# Designing a nanobody against the RimM PRC barrel

The target is the PRC barrel domain of ribosome maturation factor RimM from Moorella thermoacetica: EGHYYIYQLLGSRVYTTGGEFLGILRDILATGANDVYVVRNEDAGEILIPALKTVVRQVDLARKEIRVELPPGL

The starting binder is a 122-residue nanobody: QVQLVETGGGLVQPGGSLRLSCTASGFTIINSIMYWVRQAPGKGLEWLSGIIVAVDYKSYARSVKGRFTISRDNAKNTLYLQMNSLQPDDTAVYFCVKVNDDADDYDSPLYWGQGTQVTVSS

The predicted pose of the binder on its target:
């Protein structure tokens, strides 16, 4: 339930729940307790997003989109 | 009890440098994901840099890449941000942040320090 293979997620467009585009999911790194999404944007650089239930709000595999809830500006 | 204490802020002239420190207690940074985030007056939060400490994977926002360097000293349980070529628009409160790796639906995903003020002005 909510389990995804890495190949299903890589290349997804990542947005905040407010609609701000953060970048493209380029890598998923294991850290023991939770995975980390490496999200790259050619204009904004790179950001690390923890794959927590309180952060990753929606995964749409058909549209290749992920919605995350982060503090504004992150 | 997770605690993060930032130090090293202050007043600096344009073009100057500062090194911020974040001393952690209640957990070991070795197994953690840590960030630096800032908030300029009247603005939202800005993610600056992050590190996955166990594998020494470092990442930077474009606005600071090449000027800021994240590092740590595991023996001192301390995270650092070396800030060079500071400009007035780097003026902000700077926060050290730890990812809460055991958060449930009601807990915040991040633990925050209290912040340290950096002011870049003539």
């Amino acid at each position: 339930e909510g389990h995804y293979y890495i190949y299903q997620l890589l290349g997804s467009r990542v947005y905040t729940t407010g609609g701000e585009f953060l970048g493209i999911l380029r890598d998923i790194l294991a850290t023991g307790a939770n995975d980390v999404y490496v999200v790259r944007n050619e204009d904004a650089g790179e950001i690390l997003i923890p794959a927590l239930k309180t952060v990753v709000r929606q995964v749409d595999l058909a549209r290749k989109e992920i919605r995350v809830e982060l503090p504004p500006g992150l | 009890q997770v605690q993060l204490v930032e130090t090293g802020g202050g007043l600096v002239q344009p073009g100057g440098s500062l090194r911020l420190s974040c001393t952690a207690s209640g957990f070991t940074i070795i197994n953690s994901i840590m960030y630096w985030v800032r908030q300029a007056p009247g603005k939202g939060l800005e993610w600056l840099s992050g590190i996955i400490v166990a594998v020494d994977y470092k990442s930077y926002a474009r606005s600071v890449k090449g000027r800021f360097t994240i590092s740590r000293d595991n023996a001192k349980n301390t995270l650092y941000l070396q800030m060079n070529s500071l400009q007035p628009d780097d003026t902000a409160v700077y926060f050290c942040v730890k990812v809460n790796d055991d958060a449930d639906d009601y807990d915040s995903p991040l633990y925050w320090g209290q912040g340290t003020q950096v002011t870049v002005s003539s």

The site centers on target strands carrying Leu29, Val36 and the stretch from Glu46 to Pro50, with loop residues such as Val55 and Pro71 also taking part. The nanobody meets it with all three CDR loops and part of its framework.

All structures here are computed, and so is every judgment that binding rises, falls or holds. Each round is compared with the parent sequence, the best design so far. Numbering is sequential along each chain rather than following an antibody scheme, and residues belong to the binder unless marked as the target's.

## Round 1

Q: Val55 in CDR2 has no steady contact, while Pro109 in CDR3 rests on target Val55. Would the Val55Ile, Pro109Asp variant be preferred over the parent sequence?

A: No, the parent is predicted to bind slightly better. The variant cannot be placed reliably, but aspartate may suit a hydrophobic neighbor poorly.

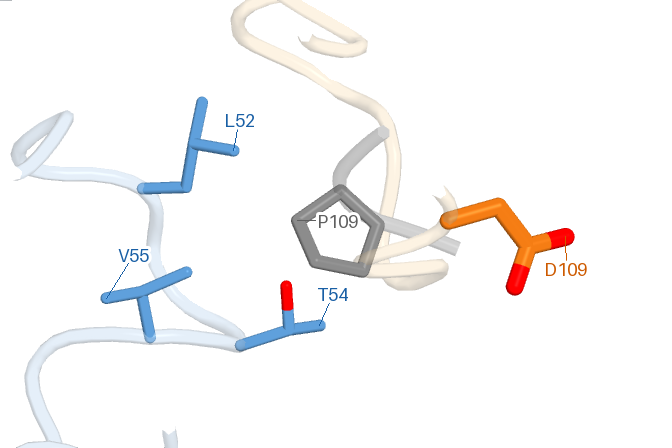
Pro109Asp near target Leu52, Thr54 and Val55, with the old side chain gray, the new one orange and target residues blue. Each close-up shows one of several predicted models, with close polar atoms joined by dashes; the text counts only contacts that most of the models share.

## Round 2

Q: In CDR3, Val99 lies against target Pro50, and Asp105 grazes target Lys53 and Thr54. Which binds more tightly, the Val99Leu, Asp105Ser variant or the parent sequence?

A: The parent, by prediction. With no dependable model of the variant, neither replacement can be singled out.

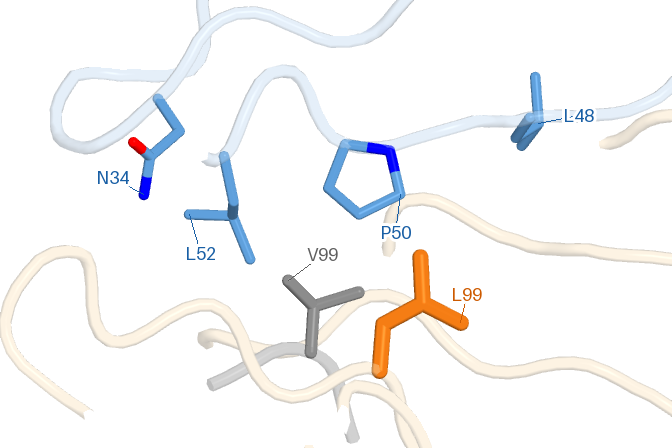
Val99Leu with target Asn34, Leu48, Pro50 and Leu52.

## Round 3

Q: Gly50 in CDR2 just reaches target Leu48. Does Gly50Ile gain or lose affinity?

A: It loses predicted affinity, and no convincing pose emerges. There is probably too little room beside target Leu48 for a branched side chain.

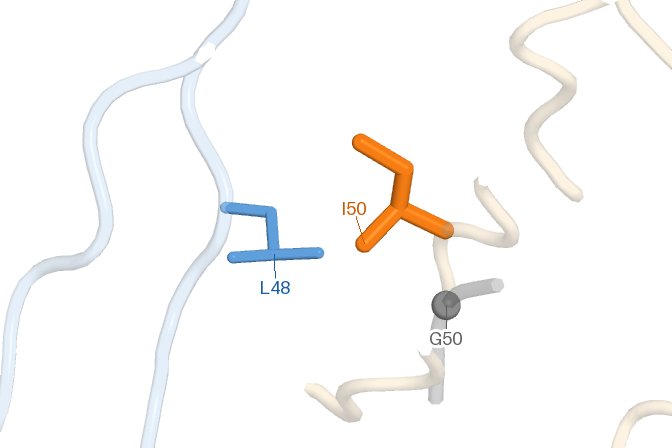
Gly50Ile beside target Leu48.

## Round 4

Q: Ser59 in CDR2 hydrogen-bonds to target Glu46 and touches target Leu48. Is Ser59Lys expected to keep, gain or lose binding?

A: It is expected to keep it, so the parent stays. Lysine lies along both residues and forms a salt bridge with target Glu46, perhaps simply trading one polar interaction for another.

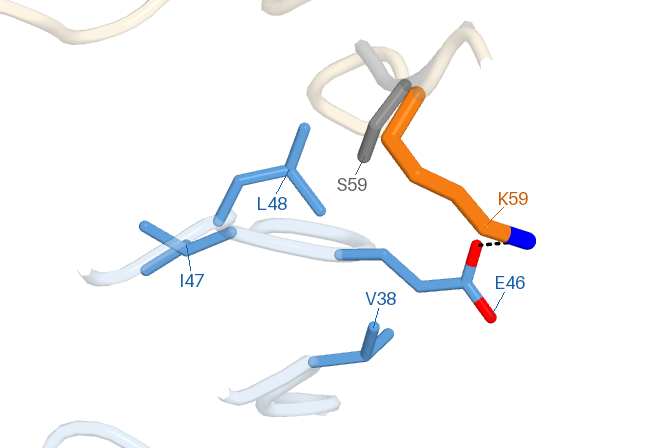
Ser59Lys with target Val38, Glu46, Ile47 and Leu48.

## Round 5

Q: True or false: Ser59Val, which removes the hydroxyl bonded to target Glu46, would favor binding.

A: False; it is predicted to disfavor binding. The pose is uncertain, but valine, unlike serine or lysine, offers that carboxylate no polar partner, which may explain the loss.

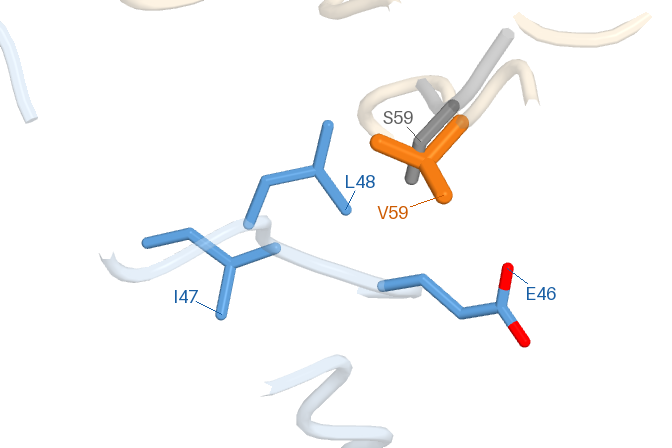
Ser59Val near target Glu46, Ile47 and Leu48.

## Round 6

Q: Ala54 in CDR2 has no lasting contact, and Ala103 in CDR3 brushes target Thr54. What's the verdict on Ala54Val with Ala103Ser?

A: Indifferent: computed binding hardly changes, and neither is kept. Val54 only skims target Thr31 and Ser103 has no steady partner, so both seem peripheral.

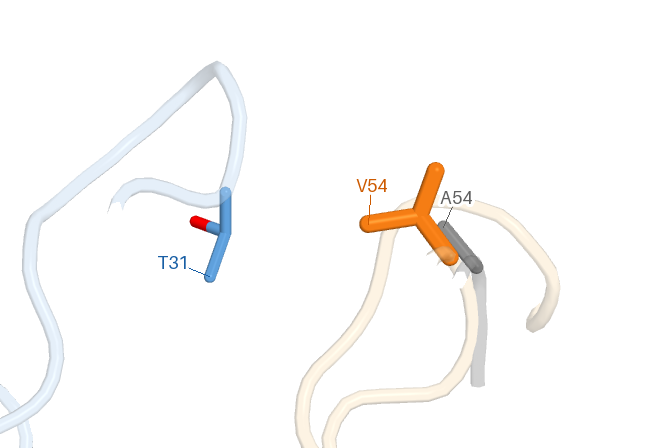
Ala54Val beside target Thr31.

## Round 7

Q: Asp105 makes only glancing contact with target Lys53 and Thr54. Would Asp105Gln be preferred over the parent sequence?

A: No; neither is predicted to bind better, and the parent stays. Glutamine finds no stable contact, suggesting that this position contributes little in this parent.

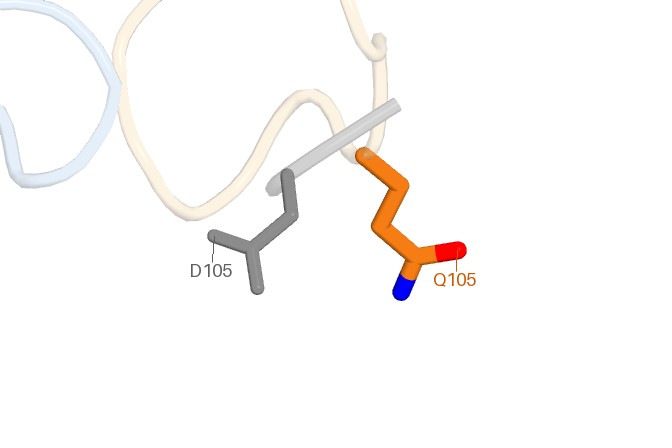
Asp105Gln, with the old binder laid onto the new pose and no target residue near enough to draw.

## Round 8

Q: Tyr57 in CDR2 covers target Leu29 and Leu48 and, like Ser59, hydrogen-bonds to target Glu46. Which binds more tightly, the Tyr57Lys, Ser59Gln variant or the parent sequence?

A: The parent does, as modelled. The variant has no trustworthy pose. Taking an aromatic ring off the leucines is a plausible cause, though Gln59 may share the blame.

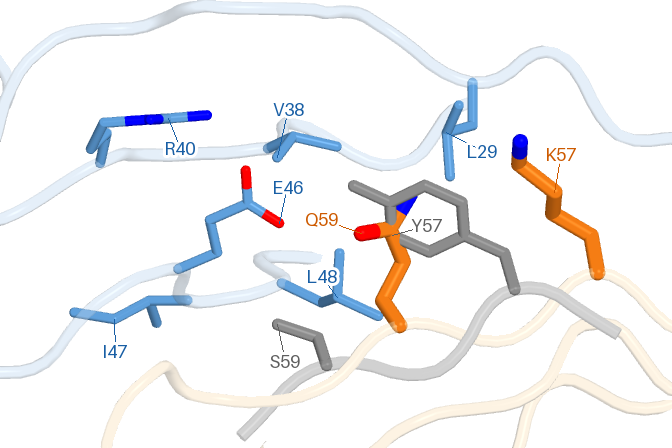
Tyr57Lys and Ser59Gln with target Leu29, Arg40, Glu46 and Leu48.

## Round 9

Q: Ile52 in CDR2 presses on target Leu29 and Val36, and Asp101 in CDR3 on target Ala33. Does Ile52Ala with Asp101Glu gain or lose affinity?

A: It gains predicted affinity and becomes the parent sequence. Ala52 lightly touches target Leu29, Thr31 and Leu48, while Glu101 grazes target Ala33, Asn34 and Leu52. Asp105 gains a salt bridge with target Arg57. A smaller residue at 52 may let the nanobody settle differently, although this round cannot separate the replacements.

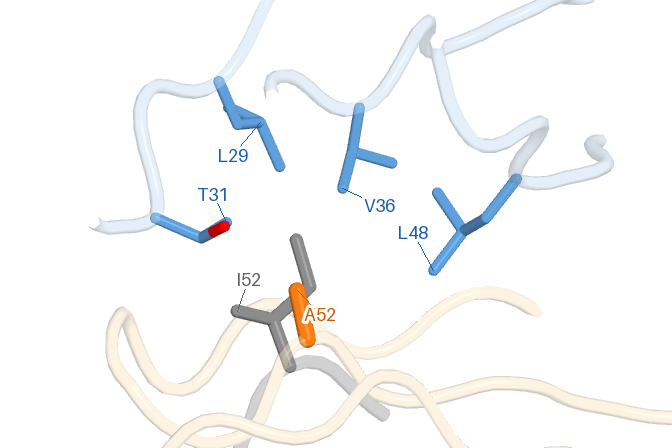
Ile52Ala among target Leu29, Thr31, Val36 and Leu48.

## Round 10

Q: Val99 meets target Pro50, and Pro109 meets target Val55 and Pro71. Is Val99Leu with Pro109Tyr expected to keep, gain or lose binding?

A: It is expected to lose binding. Leu99 adds target Leu52, and Tyr109 hydrogen-bonds to the backbone of target Glu69 and Leu70. However, Tyr35 loses its packing against target Leu48, and Val37 leaves target Leu74. The added bulk may disturb the fit elsewhere.

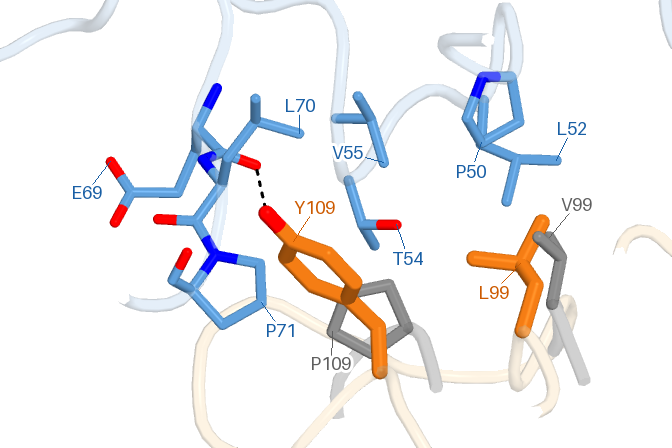
Val99Leu and Pro109Tyr with target Pro50, Leu52, Val55, Glu69 and Pro71.

## Round 11

Q: Ala103 only brushes target Thr54. True or false: Ala103Asn would favor binding.

A: False; predicted binding is unaffected, and the parent stays. Asn103 merely skims target Asn34 and Leu52 to Thr54. The bridge from Asp105 to target Arg57 disappears, so it is probably dispensable.

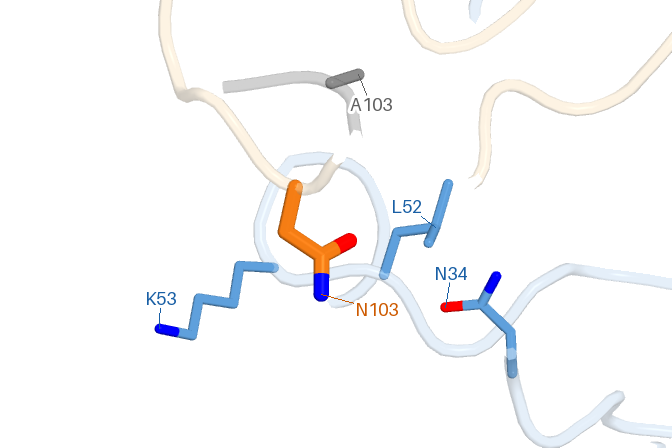
Ala103Asn near target Asn34, Leu52 and Lys53, with the old binder laid onto the new pose.

## Round 12

Q: Ala52 sits lightly against target Leu29, Thr31 and Leu48. What's the verdict on restoring the original residue with Ala52Ile?

A: Unfavorable: weaker predicted binding. Isoleucine packs against those residues and target Val36, but Trp47 and Ser59 lose their packing on target Glu46. Since Glu101 is unchanged, this isolates a benefit of alanine, which may let its neighbors sit closer to the target strand.

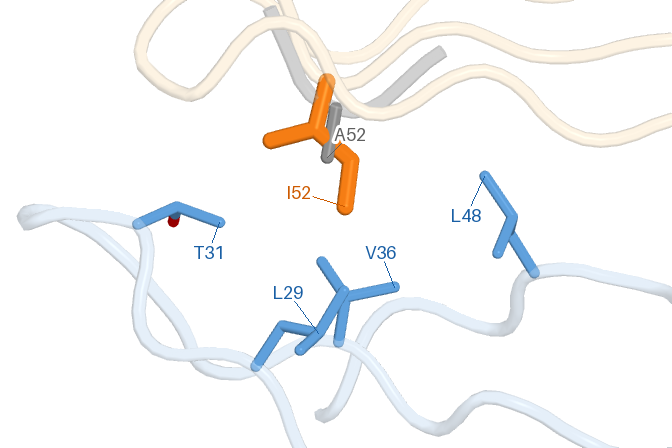
Ala52Ile among target Leu29, Thr31, Val36 and Leu48.

## Round 13

Q: Ser59 bonds to target Glu46 and touches target Leu48, while Asp105 pairs with target Arg57. Would Ser59Tyr with Asp105His be preferred?

A: No, the parent sequence is predicted to bind far better, and the variant cannot be positioned with confidence. A rigid ring at 59 may crowd the strand where flexible lysine fits, and histidine removes the negative charge at 105.

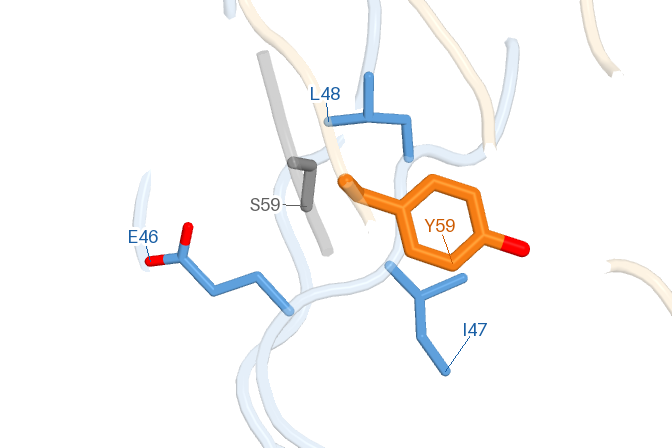
Ser59Tyr near target Glu46, Ile47 and Leu48.

## Round 14

Q: Val55 now grazes target Leu29, Ala30 and Thr31, and Asp104 in CDR3 grazes target Thr54. Which binds more tightly, the Val55Ile, Asp104Val variant or the parent sequence?

A: The parent, in the computed comparison. Ile55 rests on target Leu29, Val104 still hardly reaches target Thr54, and the bridge to target Arg57 is lost. That loss is harmless in round 11, so the contacts leave this result unexplained.

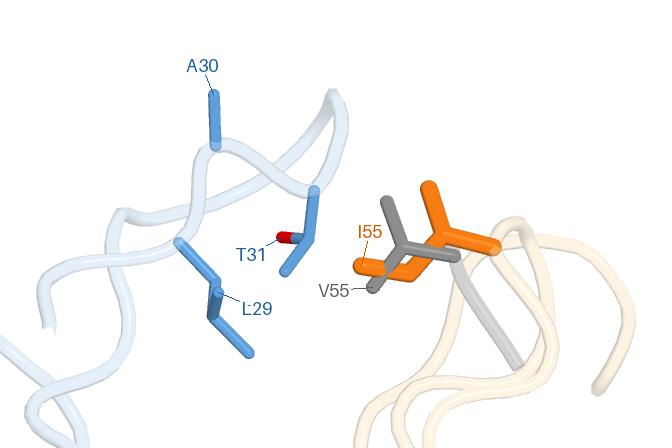
Val55Ile beside target Leu29, Ala30 and Thr31.

## Round 15

Q: Val99 contacts target Pro50, and Asp105 bridges to target Arg57. Does Val99Ile with Asp105Thr gain or lose affinity?

A: It loses modelled affinity. Ile99 keeps target Pro50, while Thr105 gives up the bridge and brushes target Thr54. Tyr35 and Val37 lose the same packing as in round 10, hinting that enlarging position 99 shifts the interface.

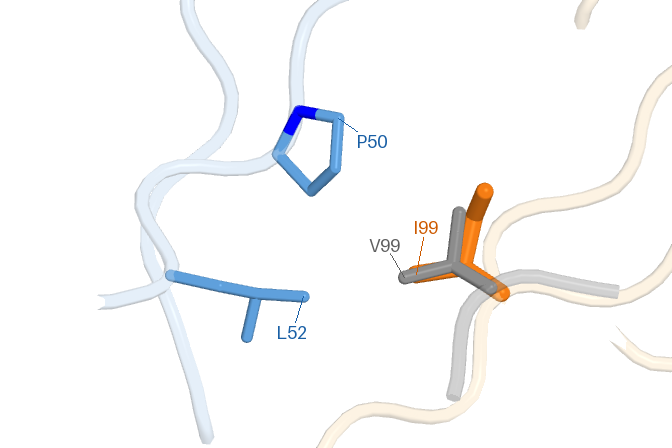
Val99Ile with target Pro50 and Leu52.

## Round 16

Q: Leu110 in CDR3 leans on target Pro71. Is Leu110Tyr expected to keep, gain or lose binding?

A: It is expected to gain binding, and it becomes the parent sequence. Tyrosine lies against target Leu70 and Pro71 and hydrogen-bonds to the backbone of target Glu69. Aromatic rings often stack well on proline, a likely source of the gain.

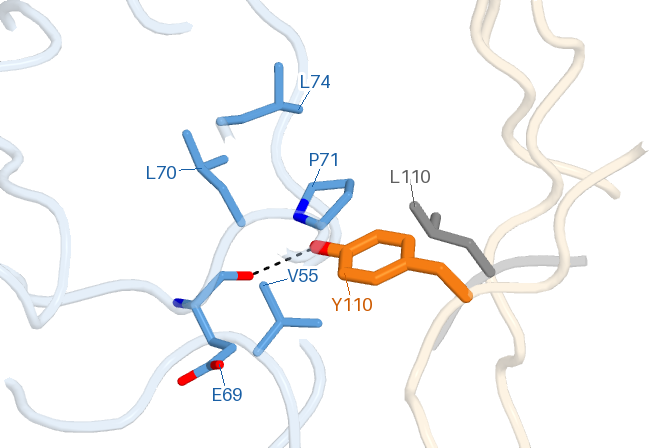
Leu110Tyr with target Val55, Glu69, Leu70, Pro71 and Leu74.

## Round 17

Q: Glu101 now touches target Leu52, and Tyr110 engages target Glu69 to Pro71. True or false: Glu101Asp with Tyr110Leu would favor binding.

A: False; predicted binding is about the same, so the parent stays. Leu110 retains only target Pro71, while Asp101 meets target Ala33 and bonds through its backbone to target Asn34. Those contacts may offset the loss of the ring.

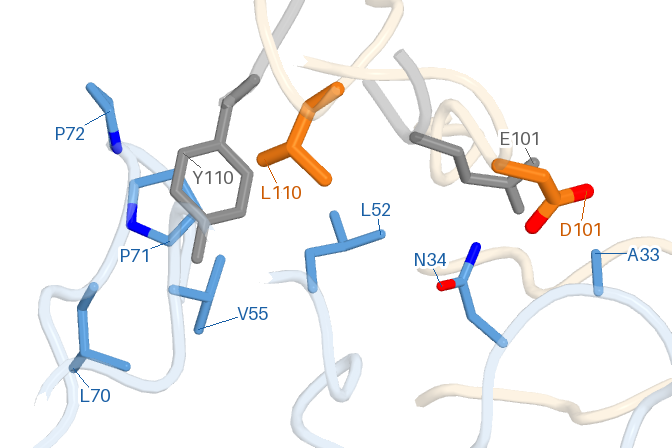
Glu101Asp and Tyr110Leu with target Ala33, Asn34, Leu52, Leu70 and Pro71.

## Round 18

Q: Val55 rests on target Thr31, and Tyr110 bonds to the target Glu69 backbone while covering target Leu70 and Pro71. What's the verdict on Val55Ile with Tyr110Phe?

A: Favorable: slightly stronger predicted binding, and both are kept. Ile55 spans target Leu29 and Thr31, and Phe110 keeps target Pro71. Tyr57 gains a hydrogen bond to target Arg40, while Ser59 loses its bond to target Glu46. The hydroxyl at 110 appears dispensable, but neither replacement can take sole credit.

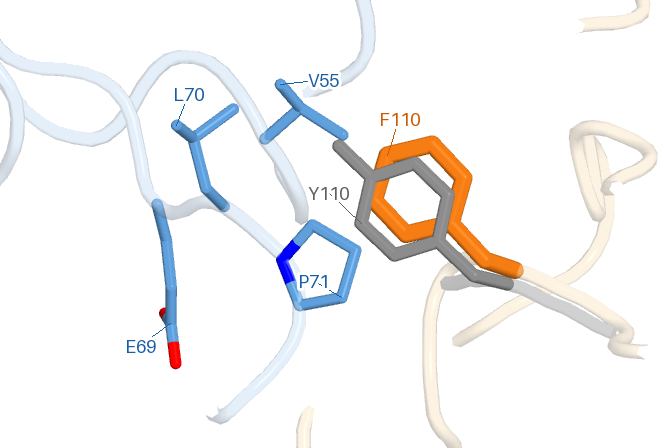
Tyr110Phe with target Val55, Glu69, Leu70 and Pro71.

## What the target wants

The best design comes from round 18: QVQLVETGGGLVQPGGSLRLSCTASGFTIINSIMYWVRQAPGKGLEWLSGIAVAIDYKSYARSVKGRFTISRDNAKNTLYLQMNSLQPDDTAVYFCVKVNEDADDYDSPFYWGQGTQVTVSS

It carries Ile52Ala, Val55Ile, Asp101Glu and Leu110Phe. It is predicted to bind far better than the start, with moderate confidence in the modelled interface.

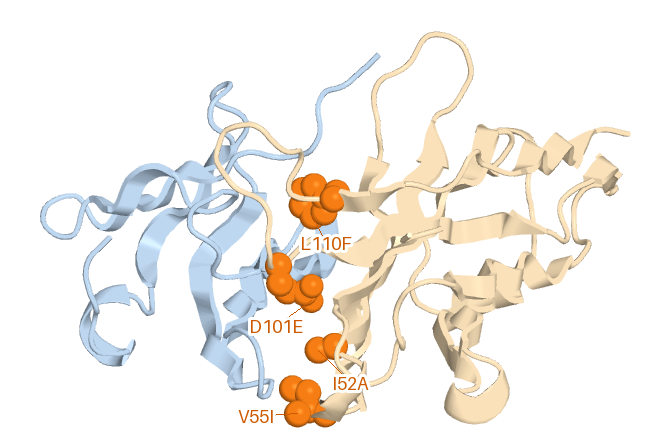
The final complex, with the target pale blue, the binder pale orange and side chains that differ from the start as orange spheres.

The predictions favor a binder anchored along the target strand around Glu46 and Leu48. Tyr35, Tyr60 and Arg62 hydrogen-bond to its backbone, and Trp47 lies against target Ile47. Tyr57 covers the nearby leucines while bonding to target Arg40 and Glu46.

Around that core, the clearest predicted preferences are small side chains at 50 and 52 and an aromatic ring at 110 against target Pro71. Position 59 accepts serine or lysine, both polar, but fares worse with valine. Valine at 99 and proline at 109 look worth keeping, although their replacements are only tested in pairs. Ile55 and Glu101 have no isolated benefit, and the Asp105 salt bridge seems optional.

The predictions argue against isoleucine at 50 or 52 and, less directly, against a ring at 59 or extra bulk at 99. On this surface, a larger side chain can add contacts of its own while its neighbors lose theirs.